The target is ClpS, a bacterial adapter protein that delivers substrates to the ATP-dependent Clp protease. The site spans several strands and the helices and loops beside them, and the binder is an antibody Fv.

Target sequence: MPEPGGQGDVQLKKKTDLKKPDMYKVIMLNDDYTTMEFVVEVLMKFFQKDPVNAQRIMFEIHEKGAGDVGTFTYDIAQSKVQKVHRYAREKEFPLRCRIEKA

Starting design: VH: EVQLVESGGGLVQPGGSLRLSCAASGFTFNSSDMNWVRQAPGKGLEWVSWINKKGTFAYYADSVKGRFTISRDNAKNSLSLQMNSLRDEDTAVYYCAREVVSRQIFALDVWGQGTTVTVSS VL: DIQMTQSPSSVSASVGDRVTITCRASQGVGSTLAWYQQKPGKAPKFLIYATSSLESGVPSRFSGSGSGTDFTLTISSLQPEDFATYYCLQTLTIKTTFGGGTKVEIK

Predicted starting complex, target first:
């Protein structure tokens, strides 16, 4: 019984799985309670932004009400959103992200 | 008390236009994202549109994109839906709905009673 | 787009019965799922947010569970006022999606 691709293995199933997946933007939303400092922390911790870009994106979110914080495959975007929400809730912030097909 | 009241529904012919309004009271309107949701006769709920609290971003269901425009006037505590190029399938009760304002609750917590739009030849 | 499939489409039940309604997402939505109750001619009533948290004033006989793609709403002992149509809603994506509804009818 052939095993479809394990870790790192080359399998015929991998050939069909090389189709380019749909990509999704993560949109971070402004609210009246989450501090600017926490937004910068989240951008650095979960979206791998350097401090300069994290601060720029934070100001965009504050000024425009929302901002694009990264583009990922669906599963990665969903996982990051879930982790951000869990982290924000632990710190008692209502910070919210949503996902938009790119 | 927190209240949403829709108005502006009516009978219209295909290709016509209507503007729906939603009057909000009892809460800080400019702190809430707002939605329109519709329900065709005998059918389920269908999300139509969303607008953020500042009115700077709006999104639409594919079925209405290009024909409907959501807007808000935060000074007047009102939400609007401009509906152009109406079709038979737009016949529905239209609800405005508030998104919750705290604690990362991702839901539509307050709904109006709805206004009926009938598109018929 | 995320498709939300509710089952069953309707259920006949008696007062006192346990009723379970399921909602399945076409892709994982984490815990960003809400439940609504709607009676004929009325606006939907908000019941449950974040999969399992009851809105204020909702009787404890209602409960929600699940994660990812598979979610349930349970009414532990059906009361006369619970005959209604129930909808799930995912809000992970900006294009939010309702399930098709489950009508709970008196047997």

All structures and binding outcomes here are computed, not measured. Antibody residues are marked HC (heavy chain) or LC (light chain) and numbered sequentially along each chain; unmarked residues belong to the target.

Swapped into the starting design, LC L92Y severely impairs predicted binding. The leucine, in CDR-L3, sits against target Q78, V81 and I99 and forms a backbone hydrogen bond with I99. With tyrosine, the complex cannot be modelled reliably, perhaps because the ring is too large for this space between helix and strand. The leucine stays.

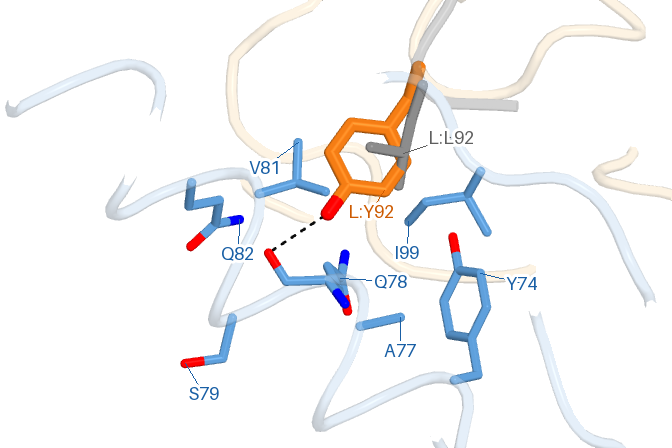
LC L92Y near target Q78, V81 and I99, with the old side chain in gray, the new one in orange and target residues in blue. Here and below, any dashes link polar atoms that lie close in one sampled model; a bond that most other predictions lack is treated as absent in the text.

Our calculations indicate that LC I94F strongly favors complex formation. The isoleucine touches target I27 and R98 and pairs with the I99 backbone. Phenylalanine keeps all this and adds packing against L29 and I99, while HC W50 also settles onto L29. The larger ring appears to cover this hydrophobic strand surface more fully. This variant becomes the best design so far.

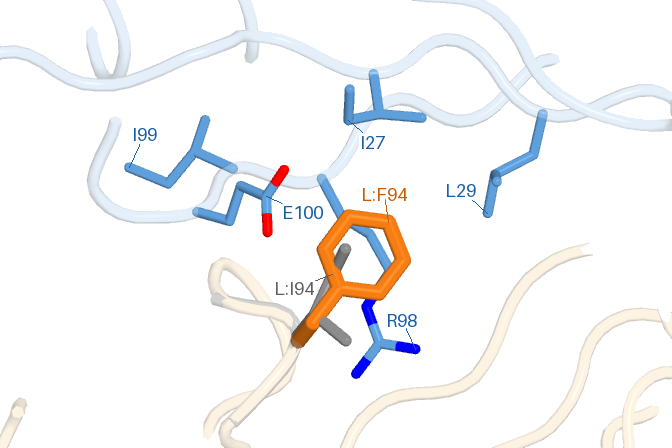
LC I94F with target I27, L29, R98 and I99.

Next to the best design so far, the variant with HC V101T, HC F106Y, HC L108I and LC V29I is predicted to bind better. In CDR-H3, HC Y106 retains the packing on target R96, reaches R89 and hydrogen-bonds to the P94 backbone. HC 101 and LC 29 only graze the target before and after, and HC 108 makes no lasting contact. No mutation can be credited alone, and all four are carried forward.

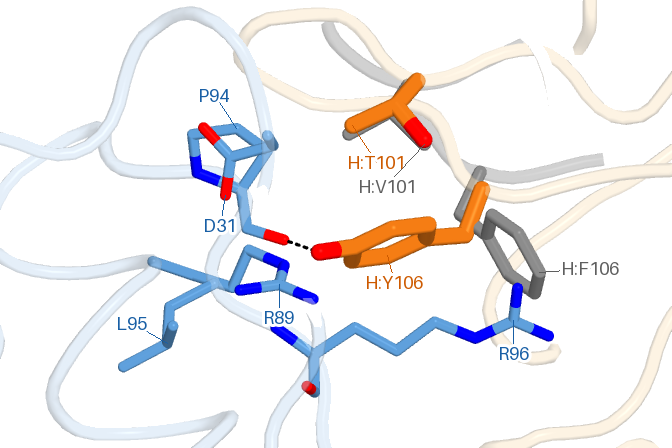
HC F106Y and HC V101T with target D31, R89, P94 and R96.

The reversion LC F94I is classed as reducing predicted affinity. Isoleucine still meets target I27 and R98 but gives up the packing on L29 and I99, which supports the idea that the ring's reach matters. Elsewhere, HC Y59 loses its hydrogen bond to E100 and HC N52 gains one to the K64 backbone. Phenylalanine is retained.

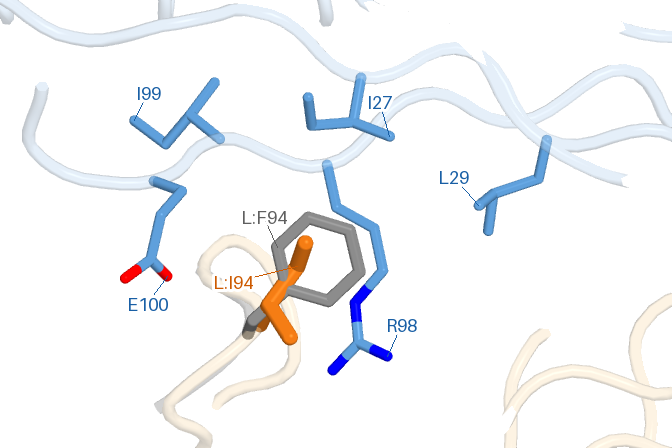
LC F94I with target I27, L29, R98 and I99.

Our model estimates that HC Y59R with HC S102I greatly diminishes binding. In CDR-H2, arginine replaces the tyrosine's hydrogen bond to target E100 with a salt bridge, while HC I102 loses the serine's faint contact with Y33 and P94. The salt bridge from HC K53 to D32 also disappears, as does the packing of LC F94 on L29. These losses may outweigh the new charge pair. Neither mutation is kept.

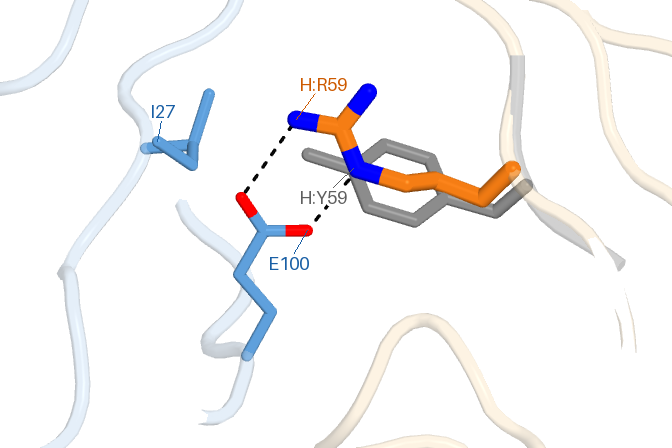
HC Y59R with target I27 and E100.

Introduced into the best design so far, HC K53N sharply weakens predicted binding. This CDR-H2 lysine lies against target N30 and forms a salt bridge with D32. Asparagine, shorter and uncharged, holds no stable contact, and the antibody docks differently. The acidic loop seems to need a long, positive partner, and the lysine remains.

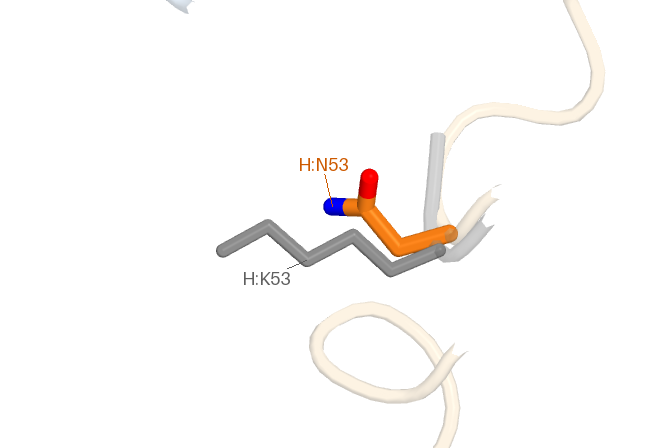
HC K53N, with the earlier binder laid onto the variant's pose and no target residue near enough to draw.

Our calculations indicate that HC D33H with HC Y106F favors complex formation. In CDR-H1, the aspartate only brushes target L29, whereas histidine packs against it, plausibly a better match for a nonpolar side chain. HC F106 gives up the tyrosine's contacts with R89 and P94 and rests on H85 and R96. Additional contacts link HC K53 to D31, HC S102 to Y33 and HC Q104 to the H85 backbone. The two mutations' shares cannot be separated, and both enter the best design so far.

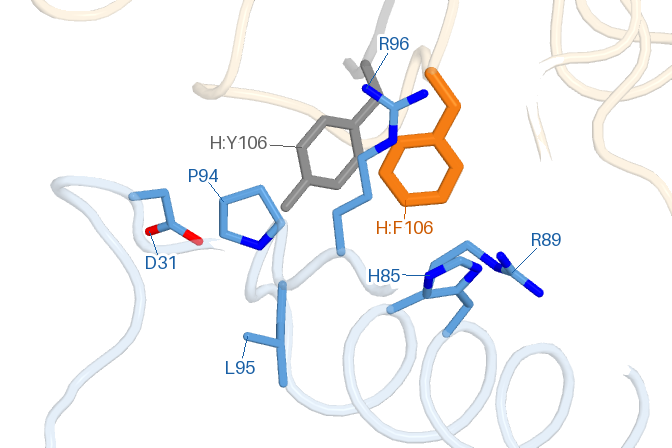
HC Y106F with target H85, R89, P94 and R96.

Compared with that design, the variant carrying HC F57Y, HC S102I, LC T93V and LC F94I is expected to bind far worse. HC Y57 trades packing on target K64 for a hydrogen bond to E100, and LC V93 adds packing on I99. However, HC I102 leaves Y33, LC I94 no longer packs against I27, L29 or I99, and HC Q104 loses its hold on R89, P94 and L95. The lost packing probably contributes, although no mutation is isolated. All four are dropped.

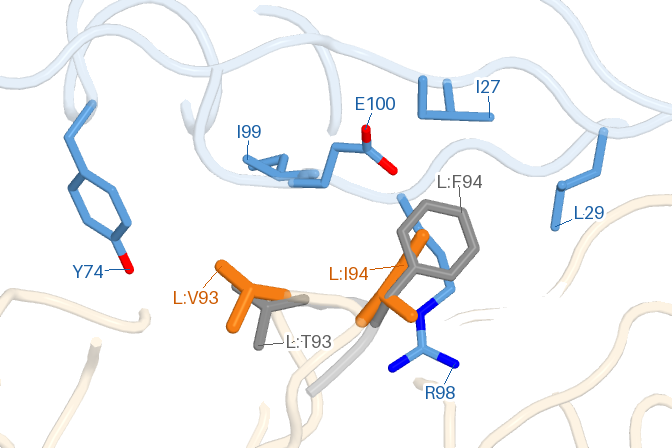
LC F94I and LC T93V with target I27, L29, Y74, R98 and I99.

LC F94Y is classed as strongly reducing predicted affinity. Tyrosine preserves the contacts with target I27 and R98 and the backbone bond to I99, but loses the packing on L29 and I99. An aromatic ring is evidently not enough: the hydroxyl may be costly to bury here, or may push the ring out of place. Phenylalanine stays.

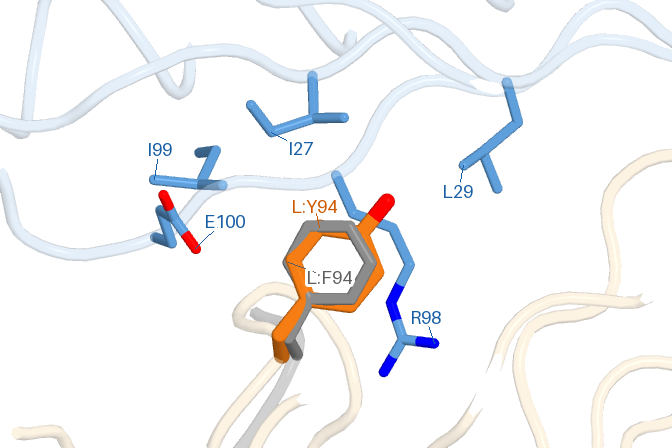
LC F94Y with target I27, L29, R98 and I99.

Our model estimates that LC F94V diminishes binding. Valine maintains the backbone bond but lies against target R98 and E100, leaving the hydrophobic side chains of I27, L29 and I99. Like isoleucine, it seems too small to span the patch that phenylalanine covers, and it is not adopted.

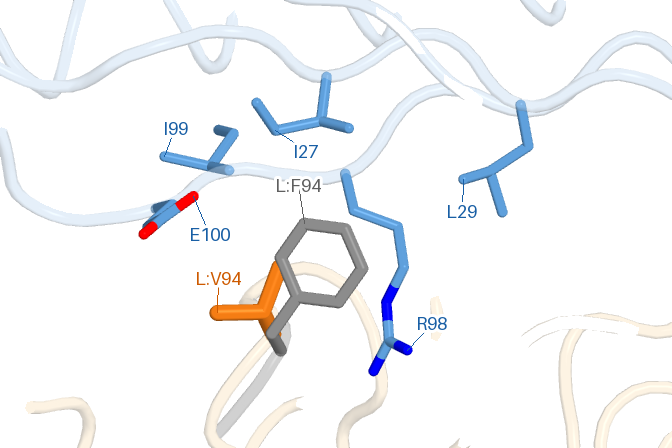
LC F94V with target I27, L29, R98, I99 and E100.

Swapped into the best design so far, HC T101V and LC F94I greatly impair predicted binding. HC V101 packs against target P94, which the threonine only skims, while LC I94 again forfeits packing on L29 and I99. The penalty exceeds that of LC F94I alone, but the background has changed, so the difference cannot safely be assigned to HC T101V. Both are set aside.

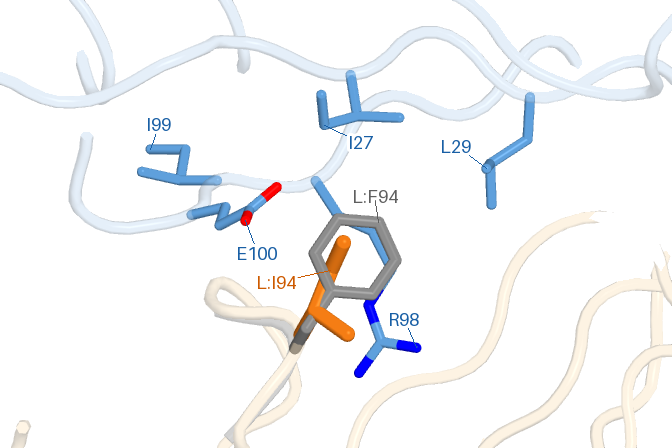
LC F94I with target I27, L29, R98 and I99.

Our calculations indicate that HC F106S disfavors complex formation. Serine hydrogen-bonds to target R96 but removes the ring that lies against H85 and R96. Nearby, HC S102 loses its packing on Y33 and HC Q104 its bonds to H85 and R89. A broad aromatic face may both cover the target and steady CDR-H3, so a small polar group is a poor exchange. HC F106 is retained.

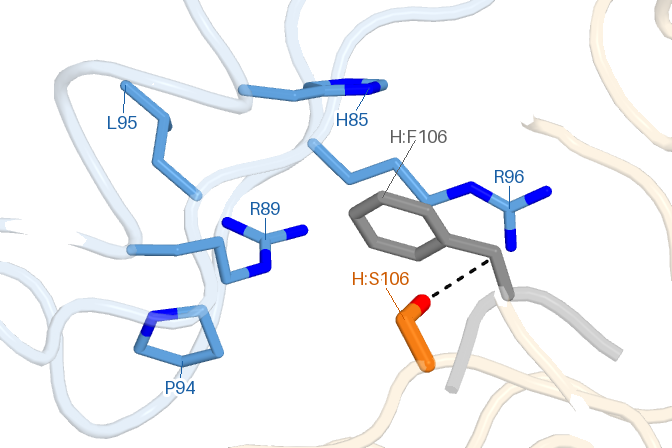
HC F106S with target H85, R89 and R96.

Next to the best design so far, the LC T91Y variant is predicted to bind much worse. The threonine hydrogen-bonds to target R96 and, through its backbone, to R98. Tyrosine makes neither bond and scarcely reaches R98, while HC K53 and HC F57 lose packing across the interface. The bulky ring may disturb how the whole Fv sits. Threonine stays.

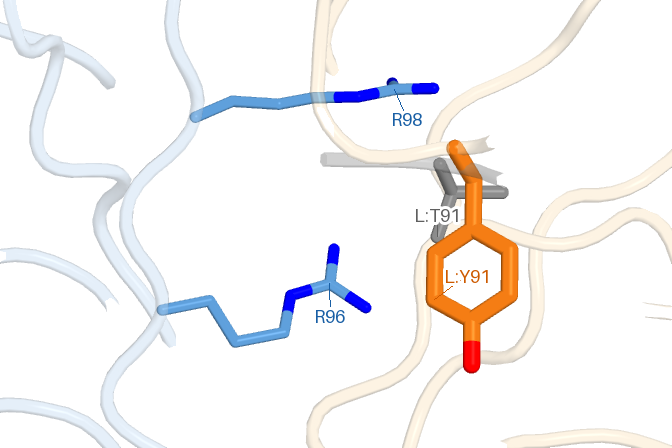
LC T91Y with target R96 and R98.

HC N52S is classed as greatly lowering predicted affinity. The asparagine has only glancing contact with target K64 and G65, and serine has no persistent contact, so direct interactions do not explain so large an effect. HC K53 loses packing on D31 and HC F57 on K64, and the HC E99 salt bridge moves from R96 to R98. The asparagine, which is kept, may help shape CDR-H2.

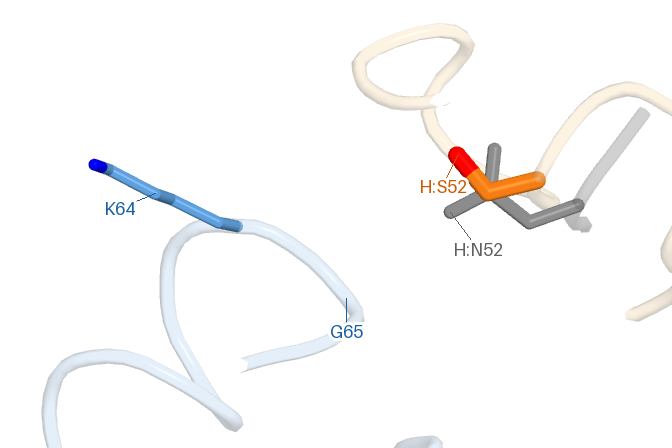
HC N52S with target K64 and G65.

Our model estimates that LC T32H with LC L92K sharply diminishes binding. LC T32 has no regular target contact, whereas LC L92 nestles against Q78, V81 and I99. The variant yields no dependable binding mode. Burying a charge in the leucine's place is a plausible cause, though the histidine may contribute. Neither is carried forward.

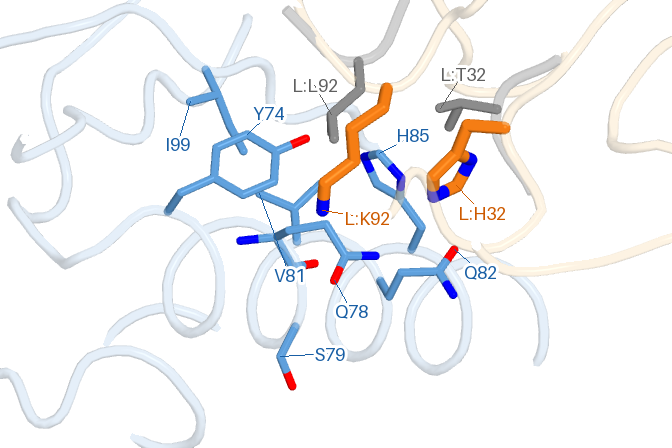
LC L92K and LC T32H, laid onto the earlier design's pose, with target Q78, V81, H85 and I99.

Placed together in the best design so far, HC H33W, HC K54N, HC Y59L and LC Q27M severely impair predicted binding. Beforehand, HC H33 rests on target L29, HC K54 skims the stretch from H62 to G65, HC Y59 bonds to E100 and LC Q27 lies against Y74. The variant's placement is too uncertain to show which mutation does the damage, and the set is discarded.

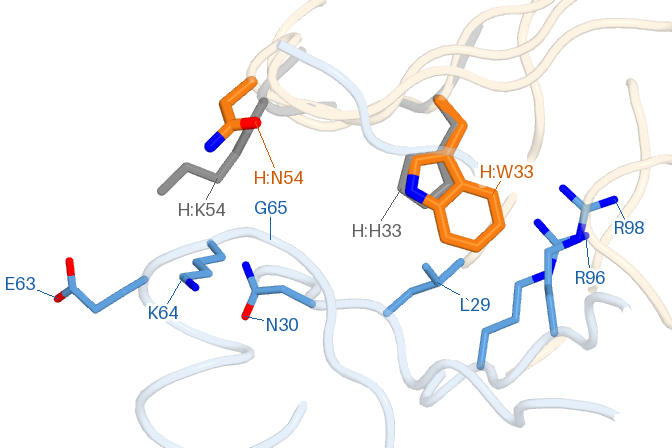
HC H33W and HC K54N, laid onto the earlier design's pose, with target L29, K64, G65 and R96.

Our calculations indicate that HC F57P, HC Y59F, HC R103S and LC T91I together strongly disfavor complex formation. Proline keeps the contact with target A66 but not K64. HC F59 and LC I91 lack the hydroxyls of their predecessors and lose the hydrogen bonds to E100 and R96, respectively. HC 103 remains marginal beside P94. Losing polar partners for charged target residues probably hurts, but the effects are entangled, and none of the four is kept.

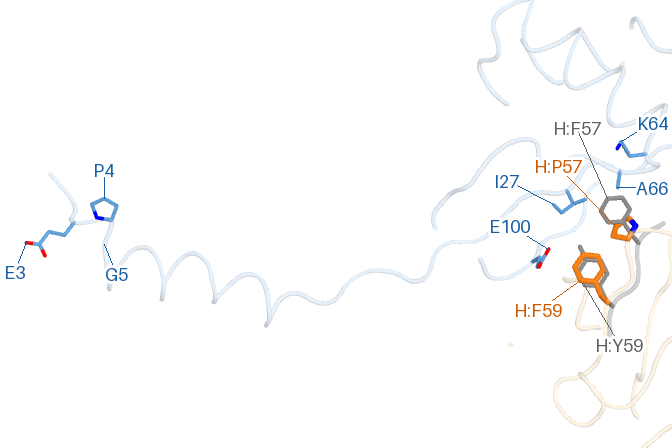
HC F57P and HC Y59F with target I27, K64, A66 and E100.

The best design overall carries HC D33H, HC V101T, HC L108I, LC V29I and LC I94F, with HC 106 back at its original phenylalanine. It is predicted to bind far better than the start, and its interface is modelled with confidence.

Final design: VH: EVQLVESGGGLVQPGGSLRLSCAASGFTFNSSHMNWVRQAPGKGLEWVSWINKKGTFAYYADSVKGRFTISRDNAKNSLSLQMNSLRDEDTAVYYCAREVTSRQIFAIDVWGQGTTVTVSS VL: DIQMTQSPSSVSASVGDRVTITCRASQGIGSTLAWYQQKPGKAPKFLIYATSSLESGVPSRFSGSGSGTDFTLTISSLQPEDFATYYCLQTLTFKTTFGGGTKVEIK

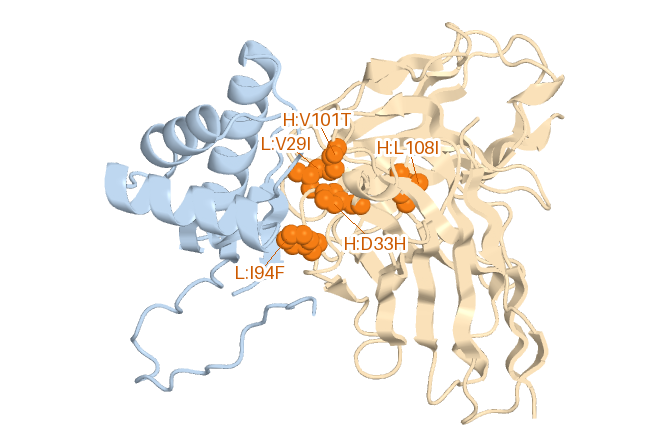
The final complex, with the target in pale blue, the binder in pale orange and side chains that differ from the start as orange spheres.

The predictions favor a binder whose CDR-L3 pairs with the target backbone at I99 and presents closely fitted side chains. That means phenylalanine at LC 94 over I27, L29 and I99, leucine at LC 92 against Q78 and V81, and a small hydrogen-bonding threonine at LC 91 beside R96. On the heavy chain, they favor lysine at HC 53 opposite D32, asparagine at HC 52, and an aromatic ring at HC 106 over R96. Histidine at HC 33 against L29 and tyrosine at HC 59 bonded to E100 also fit, though their support comes only from combined mutations.

The changes to avoid, by these predictions, are smaller or hydroxyl-bearing residues at LC 94, bulky rings at LC 91 or LC 92, probably a charge at LC 92, and shortened side chains at HC 52, HC 53 or HC 106. A new hydrogen bond or salt bridge is not expected to help if it comes with a broad loss of packing.